We begin with an antibody Fv and its target, an ANTAR domain-containing protein from Nocardia.

Target: MTIYANSRSMTSSVTVEWAWRAARSEPAWRLSWLPHHLTREQARAGMELAELLGRTDSVADNQEQARADALAGALGLTVQAALSVLHQRMYDRHPRD

Starting design: VH: QVQLQESGPGLVKPSETLSLTCSVSGGSVSGHDLTWIRQPPGKGLEWVGYINIDGDTYYNPSLKSRITISVAPSKNHFSLELTSMTAADTAVYYCARDSDEDDELSEYWGQGTLVTVSS VL: DIVMTQSPVSLPVTPGEPASISCNSSQSLQKSRRIALLDWYLQKPGQSPKLMIYLFSDRLFGVPDRFSGSGSGTDFTLKISRVEAEDVGVYYCMQQLHGTATFGPGTRVDIK

Predicted complex (target, then binder):
Amino acid sequence: MTIYANSRSMTSSVTVEWAWRAARSEPAWRLSWLPHHLTREQARAGMELAELLGRTDSVADNQEQARADALAGALGLTVQAALSVLHQRMYDRHPRD
Amino acid sequence: QVQLQESGPGLVKPSETLSLTCSVSGGSVSGHDLTWIRQPPGKGLEWVGYINIDGDTYYNPSLKSRITISVAPSKNHFSLELTSMTAADTAVYYCARDSDEDDELSEYWGQGTLVTVSS
Amino acid sequence: DIVMTQSPVSLPVTPGEPASISCNSSQSLQKSRRIALLDWYLQKPGQSPKLMIYLFSDRLFGVPDRFSGSGSGTDFTLKISRVEAEDVGVYYCMQQLHGTATFGPGTRVDIK
Repeated sequence: MTIYANSRSMTSSVTVEWAWRAARSEPAWRLSWLPHHLTREQARAGMELAELLGRTDSVADNQEQARADALAGALGLTVQAALSVLHQRMYDRHPRD
Repeated sequence: QVQLQESGPGLVKPSETLSLTCSVSGGSVSGHDLTWIRQPPGKGLEWVGYINIDGDTYYNPSLKSRITISVAPSKNHFSLELTSMTAADTAVYYCARDSDEDDELSEYWGQGTLVTVSS
Repeated sequence: DIVMTQSPVSLPVTPGEPASISCNSSQSLQKSRRIALLDWYLQKPGQSPKLMIYLFSDRLFGVPDRFSGSGSGTDFTLKISRVEAEDVGVYYCMQQLHGTATFGPGTRVDIK
């Protein structure tokens, strides 16, 4: 288990990206690498996608590619758009707030 | 208003299994994080574990092989089983649930129940 | 595992005076400049614990403004600007960085 989730946050042992509950009513969640409120399921998908794309430089097989496409689709993104955002955040190592 | 109440035996023999139930009224166990915490007499708080809204369980690593947390939605209960009890497990056991979506970010706790392990 | 420590173990206070409780973690709890995954609980005598401050500095509704949390990284402080008799009890910090919660050992605040 690499994603640790409760009613207030999601963290990971393999990525620095994280999610938190920012509002009382749905869509209540925020994800560290996207700017808008998300459902809990979308925040989870964003966490899984960040782990997957941070773990490999390229997708190893068709099942991993299909999973990446599905996770990105749940967020309204392509895998390439998600990679672009996550890659840019790796260059910015300093906290922004 | 949401209220939680722990129930179960107050006395357990060494090596036996503790079974505690948390009854929830004024709210639901479904769709919530459900937590067990304990406190040995005169000592600090120790979390035992929780089951989250997705059904994933998170257990205290020092206890994890002995812990089972489960939910009975039809009875509006959740439960703790702790196997192989020893004197070190003597404590007040609390159950807790996270807040409702429309409430403040607070938690609901039971009053606690003392469990004594005696030889 | 993340090890949590608190100091002092016991803190006798005179009403009206300030109090300061320290909490230290073996790993950074910081997620952003404004957010660390550290909470503060108070257990008053004979009561169940209550969450008072979450995300190191945010007071829950109804918690008096004389309570404030601060810190960063591995070092966090709970301050009470003017202690009142109702503030007696044991204060615990708690971390939830990786899904497993750990309480600090507690700081007992008593009136002298």

The structures and effects here are computational: a predicted interface, not an assay, decides each outcome. Numbering is sequential along each chain. Binder residues are marked heavy or light, and unmarked residues are the target's.

The starting design gathers around the target's N-terminal stretch. Heavy Tyr50, Asn52 and Tyr58 hydrogen-bond to the backbone of Ala5, and light Asp39 forms a salt bridge with Arg8. Heavy Asp54 and Asp56 pair with the helical residues Arg40 and Arg44. Each trial is compared with the best design so far, which we call the template.

## Trial 1

Heavy Asp100Trp with heavy Asp103Gly is predicted to be favorable for binding. Heavy Asp100 has no consistent contact, whereas tryptophan lies against Arg21 and hydrogen-bonds to the Ser7 backbone. Heavy position 103 only grazes Arg24, before and after. We cannot divide the credit, and both substitutions enter the template.

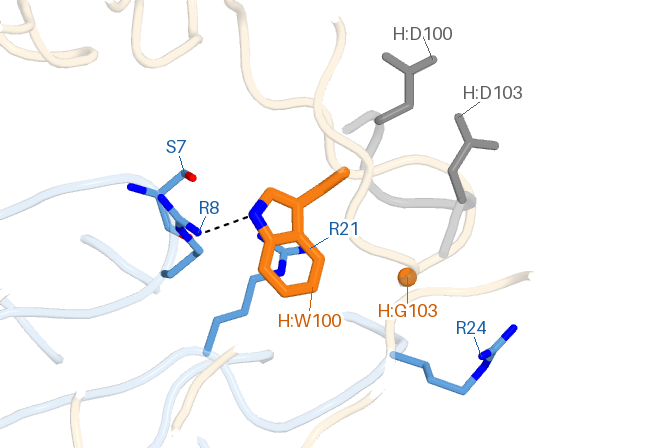
Heavy Asp100Trp and Asp103Gly near Ser7, Arg8, Arg21 and Arg24, with old side chains gray, new ones orange and target residues blue. Dashes in these pictures mark polar contacts in a single prediction; some don't hold up in repeat predictions, and the text doesn't count them.

## Trial 2

Under light Gln96Thr, the modelled interface becomes neither stronger nor weaker. Both polar side chains merely brush Asn6, so there may be little to lose here. The template keeps glutamine.

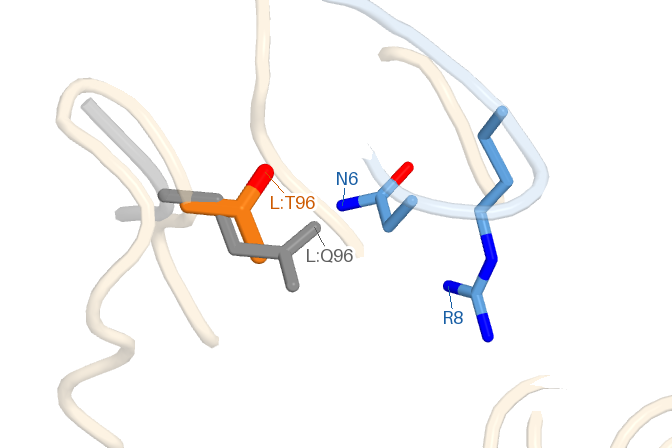
Light Gln96Thr with Asn6 and Arg8.

## Trial 3

Once heavy Ile53Gln, Tyr58Phe and Trp100Glu are introduced with light His98Asn, the predicted interaction strengthens. Heavy Gln53 rests on Arg40, which isoleucine hardly reached. Heavy Phe58 gives up the bond to Ala5 but still covers Met1 and Tyr4. Heavy Glu100 loses the Ser7 bond and stays against Arg21, a suitable neighbor for an acid, while light Asn98 remains on Tyr4. All four go forward, their separate effects unknown.

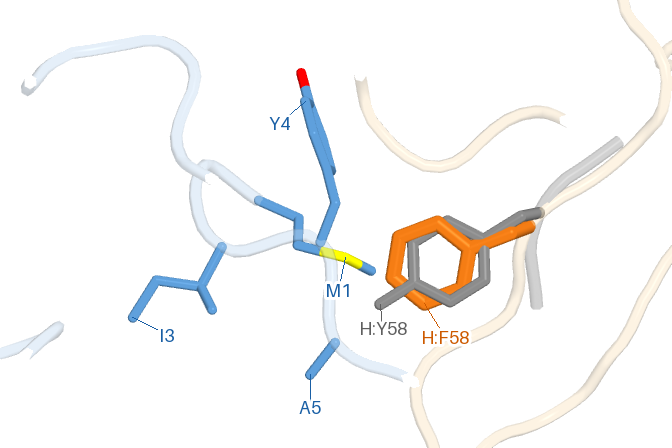
Heavy Tyr58Phe with Met1, Ile3, Tyr4 and Ala5.

## Trial 4

With heavy Gln53Leu in place, the model engages the target less well than the template does. Leucine still touches Arg40, but the salt bridge from heavy Asp56 to Arg44 disappears. A polar amide may suit this charged patch better than a hydrocarbon. Glutamine stays.

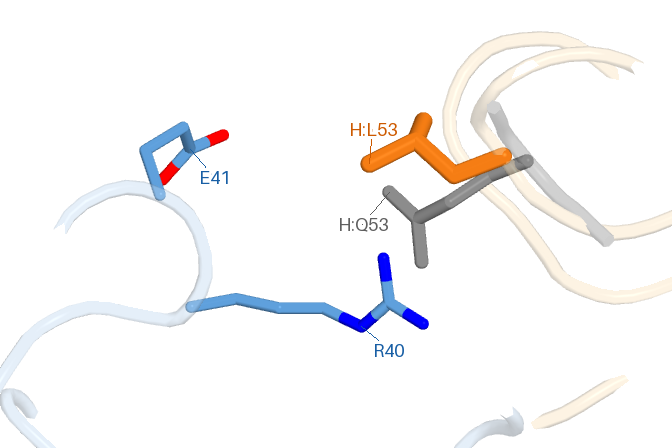
Heavy Gln53Leu with Arg40 and Glu41.

## Trial 5

Edited by heavy Glu107Gln, the binder is expected to bind more strongly. The glutamate's salt bridge to Arg8 goes, and glutamine makes only slight contact. However, heavy Asp98 now pairs with Arg8 and hydrogen-bonds to Ser7. Removing one acid may let the arginine settle with a better-placed one. This becomes the template.

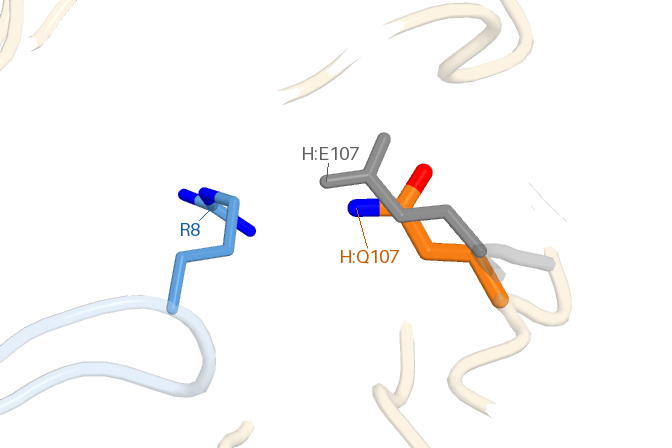
Heavy Glu107Gln with Arg8.

## Trial 6

Heavy Asp102Asn is likely a wash, by the prediction. Aspartate sits near the like charge of Glu26; asparagine removes that pairing and forms a backbone-to-backbone hydrogen bond with it. The contacts do not explain why this brings no gain, and we keep aspartate.

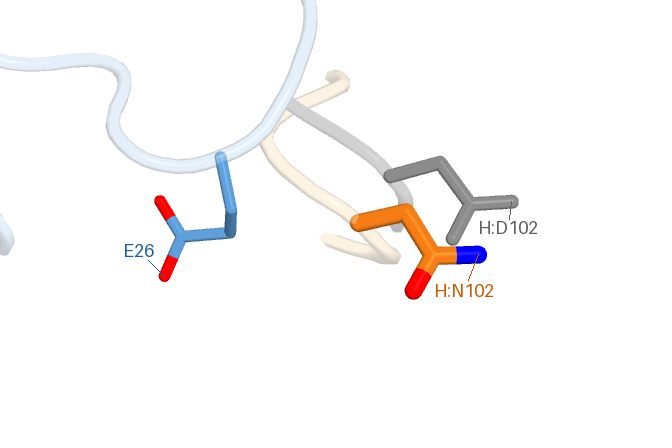
Heavy Asp102Asn with Glu26.

## Trial 7

Heavy Tyr50Phe is computed to favor binding. The ring loses its contacts with Ala5, including the hydrogen bond, but stays on Asn6. Meanwhile light Leu37 meets Ser9, light Gln96 settles against Asn6, and the light Leu97 backbone bonds to Thr11. Dropping the hydroxyl perhaps lets the target sit closer to the light chain. Phenylalanine is carried forward.

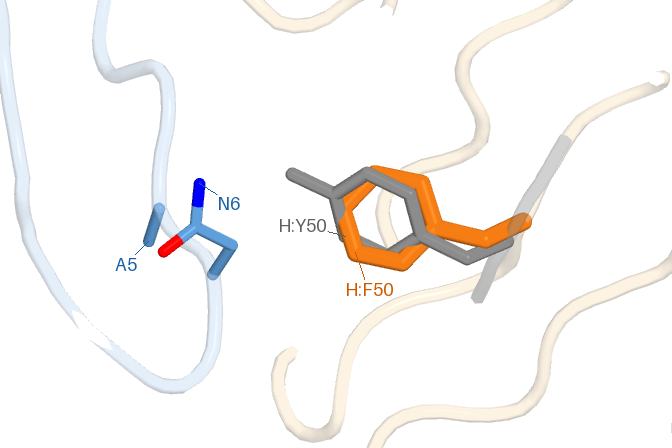
Heavy Tyr50Phe with Ala5 and Asn6.

## Trial 8

Under heavy Asp102Lys, the predicted interface is about as strong as before. In the current template, aspartate already makes the backbone bond to Glu26, and lysine preserves it. With acid, amide and base all tolerated, charge seems to matter little here. The template is unchanged.

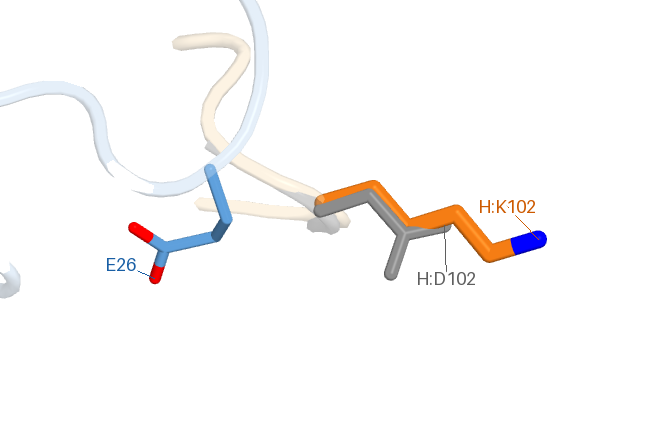
Heavy Asp102Lys with Glu26.

## Trial 9

Once heavy Leu105Val is introduced, the modelled interaction weakens. Leucine lies against both Arg8 and Arg21, while the shorter valine reaches only Arg21. Neighboring contacts also go, including the bond to Glu26. Arginine has a hydrocarbon stem, and leucine appears long enough to bridge two of them, so it stays.

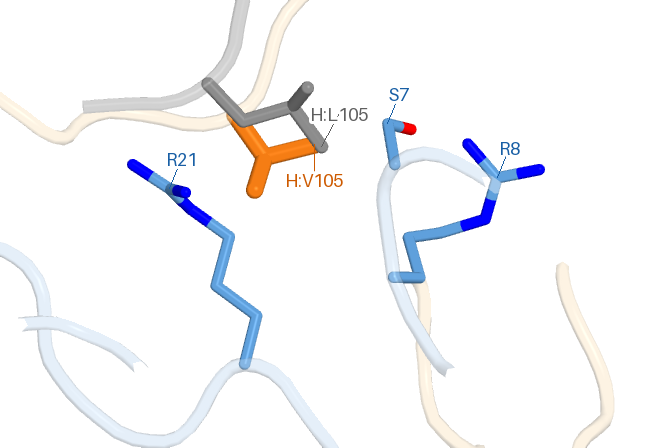
Heavy Leu105Val with Ser7, Arg8 and Arg21.

## Trial 10

With light Gln96Arg in place, the target is predicted to be engaged far worse. In this template, glutamine hydrogen-bonds to Asn6 and Arg8. Arginine still touches Asn6 but loses both bonds and brings a positive charge beside Arg8. Since threonine was tolerated earlier, repulsion or bulk is a likelier cause than the missing bonds alone. We keep glutamine.

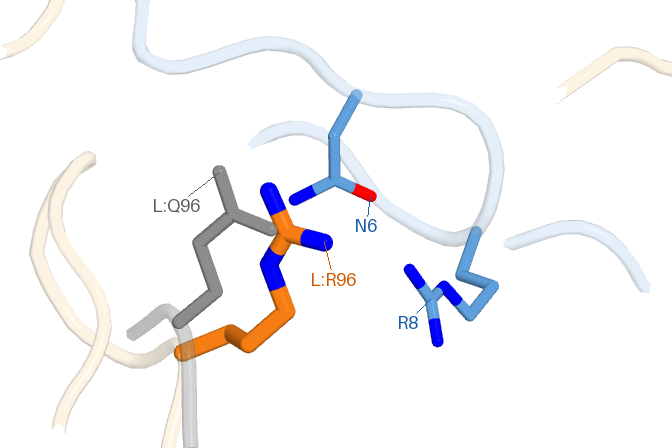
Light Gln96Arg with Asn6 and Arg8.

## Trial 11

Given heavy Asp102Tyr and light Tyr54Leu, the binder is expected to bind less strongly. Heavy Tyr102 loses the Glu26 backbone bond and only skims Arg24. Light Tyr54, a framework residue, spans Arg8 and Arg21, whereas leucine holds Arg8 alone. Either loss could be responsible, and neither substitution is kept.

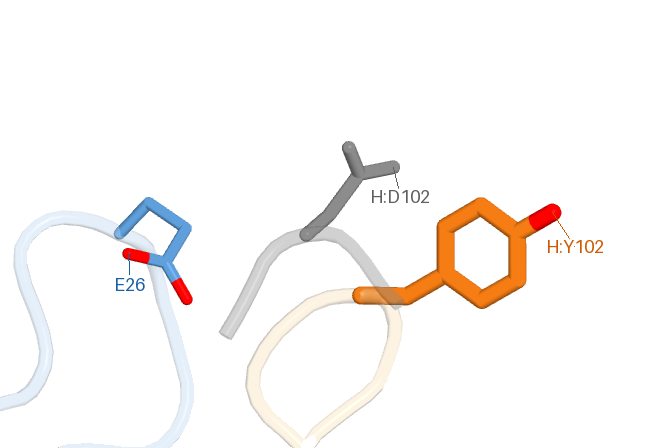
Heavy Asp102Tyr with Glu26.

## Trial 12

Heavy Asn52Ile with light Asp39Trp is a large predicted setback. In the template, heavy Asn52 bonds to the Ala5 backbone and light Asp39 pairs with Arg8. Neither replacement can reproduce that chemistry, but the model cannot place this variant reliably, so its contacts are unknown. The template stands.

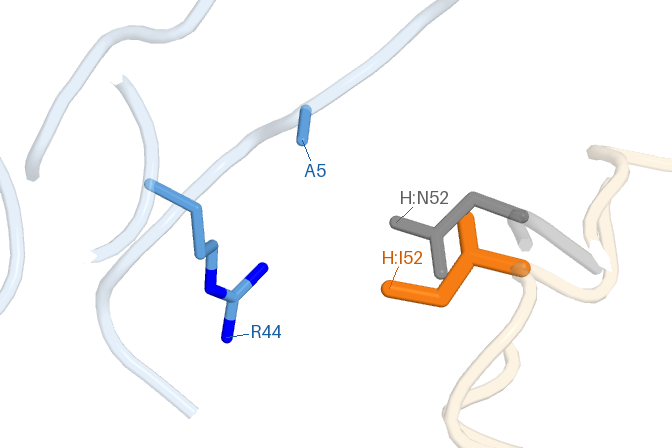
Heavy Asn52Ile with Ala5 and Arg44, the variant laid onto the earlier design's pose.

## Trial 13

Heavy Gly103Leu is unfavorable for predicted binding. Glycine now makes a backbone hydrogen bond to Arg21. Leucine loses it, only brushing Arg21, Arg24 and Ser25, and the adjacent Glu26 bond goes too. The loop may need glycine's small size or flexibility to approach closely, and we retain it.

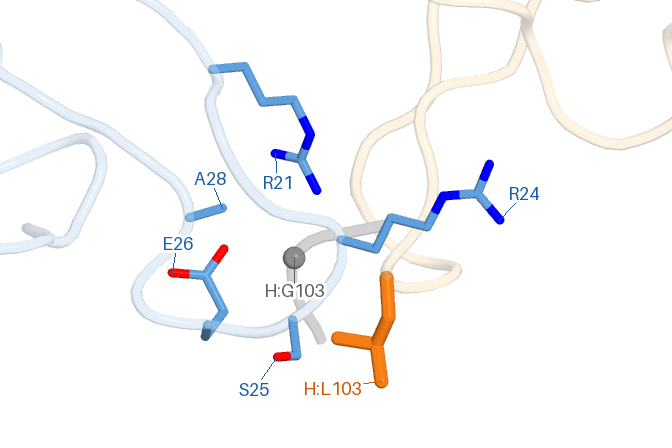
Heavy Gly103Leu with Arg21, Arg24, Ser25, Glu26 and Ala28.

## Trial 14

Under heavy Gln53Asp and Gly103Asp, the computed interface becomes much weaker. Heavy Asp53 touches Arg40, as glutamine does, without forming a salt bridge. Heavy Asp103 loses the backbone bond to Arg21, and the salt bridge from heavy Glu100 to that arginine also breaks. This fits a preference for glycine, though both substitutions may contribute. Neither goes forward.

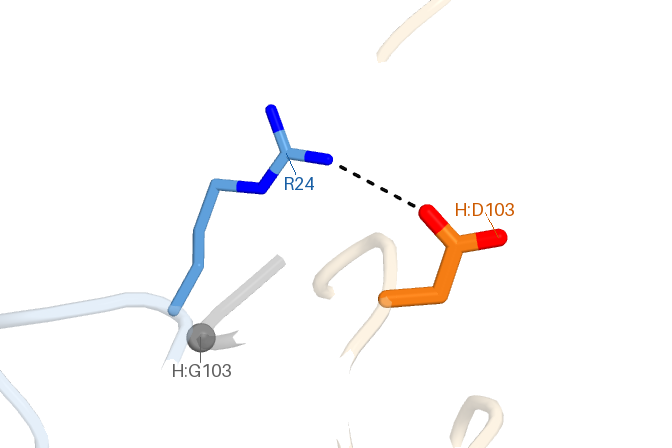
Heavy Gly103Asp with Arg24, the old binder laid onto the new pose.

## Trial 15

Once heavy Gln53Glu and Glu100Tyr are introduced with light Leu97Lys and Gly99Tyr, the predicted interaction weakens sharply. Heavy Glu53 gains a salt bridge to Arg40, and light Tyr99 lies on Tyr4, which glycine scarcely touched. But heavy Tyr100 trades the Arg21 salt bridge for packing on Ser7 and Arg21, and light Lys97 loses the backbone bond to Thr11. The whole pose shifts, so no single cause stands out. We keep the template.

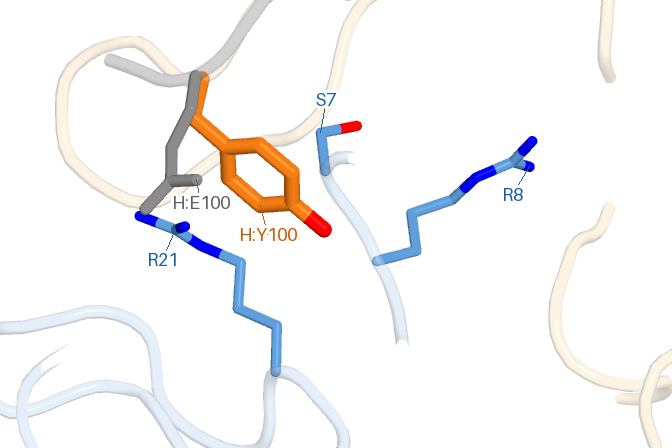
Heavy Glu100Tyr with Ser7, Arg8 and Arg21, the old binder laid onto the new pose.

## Trial 16

With heavy Leu105Ser in place, the modelled binder engages the target less well. Serine barely reaches Arg8 or Arg21, both of which leucine covers, and light Tyr54 also leaves Arg21. As with valine, the side chain seems too short. Leucine stays.

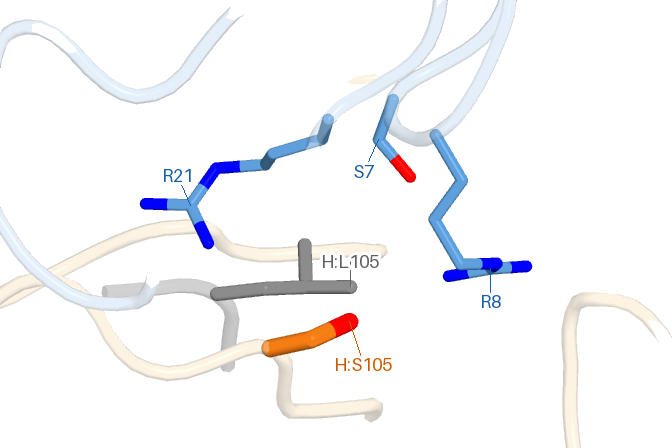
Heavy Leu105Ser with Ser7, Arg8 and Arg21.

## What the target asks of a binder

The best design overall comes from trial 7. It is predicted to bind far better than the start, with a confidently modelled interface. It carries heavy Tyr50Phe, Ile53Gln, Tyr58Phe, Asp100Glu, Asp103Gly and Glu107Gln, plus light His98Asn.

Final design: VH: QVQLQESGPGLVKPSETLSLTCSVSGGSVSGHDLTWIRQPPGKGLEWVGFINQDGDTFYNPSLKSRITISVAPSKNHFSLELTSMTAADTAVYYCARDSEEDGELSQYWGQGTLVTVSS VL: DIVMTQSPVSLPVTPGEPASISCNSSQSLQKSRRIALLDWYLQKPGQSPKLMIYLFSDRLFGVPDRFSGSGSGTDFTLKISRVEAEDVGVYYCMQQLNGTATFGPGTRVDIK

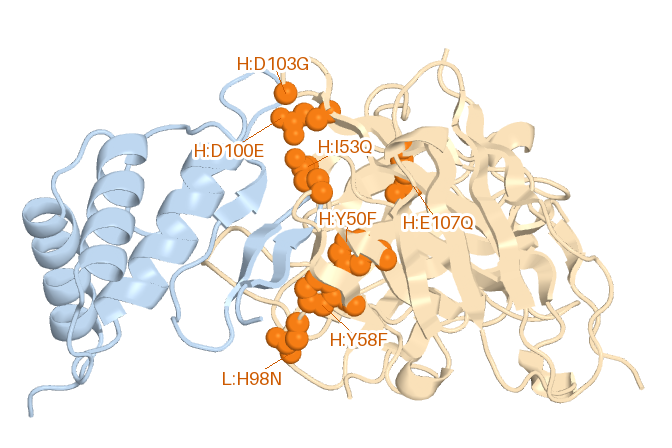
The whole final complex, target pale blue and binder pale orange, with side chains that differ from the start as orange spheres.

The predictions favor surrounding Arg8 and Arg21 with both charge and packing. Heavy Asp98 and light Asp39 pair with Arg8, heavy Glu100 pairs with Arg21, and heavy Leu105 and light Tyr54 lie across both. Glycine at heavy 103 suits the close backbone approach, while heavy 102 tolerates any charge.

Along the N-terminal stretch, the favored design has phenylalanines at heavy 50 and 58, heavy Asn52 bonding to Ala5, and a neutral polar residue at light 96. At Arg40 and Arg44, it has acids at heavy 54 and 56 beside glutamine at heavy 53.

The predictions argue against shortening heavy 105, putting leucine at heavy 53 or 103, or placing arginine at light 96. They also caution against adding an acid for every nearby arginine: at heavy 107, neutral glutamine fares better than a glutamate that makes a salt bridge.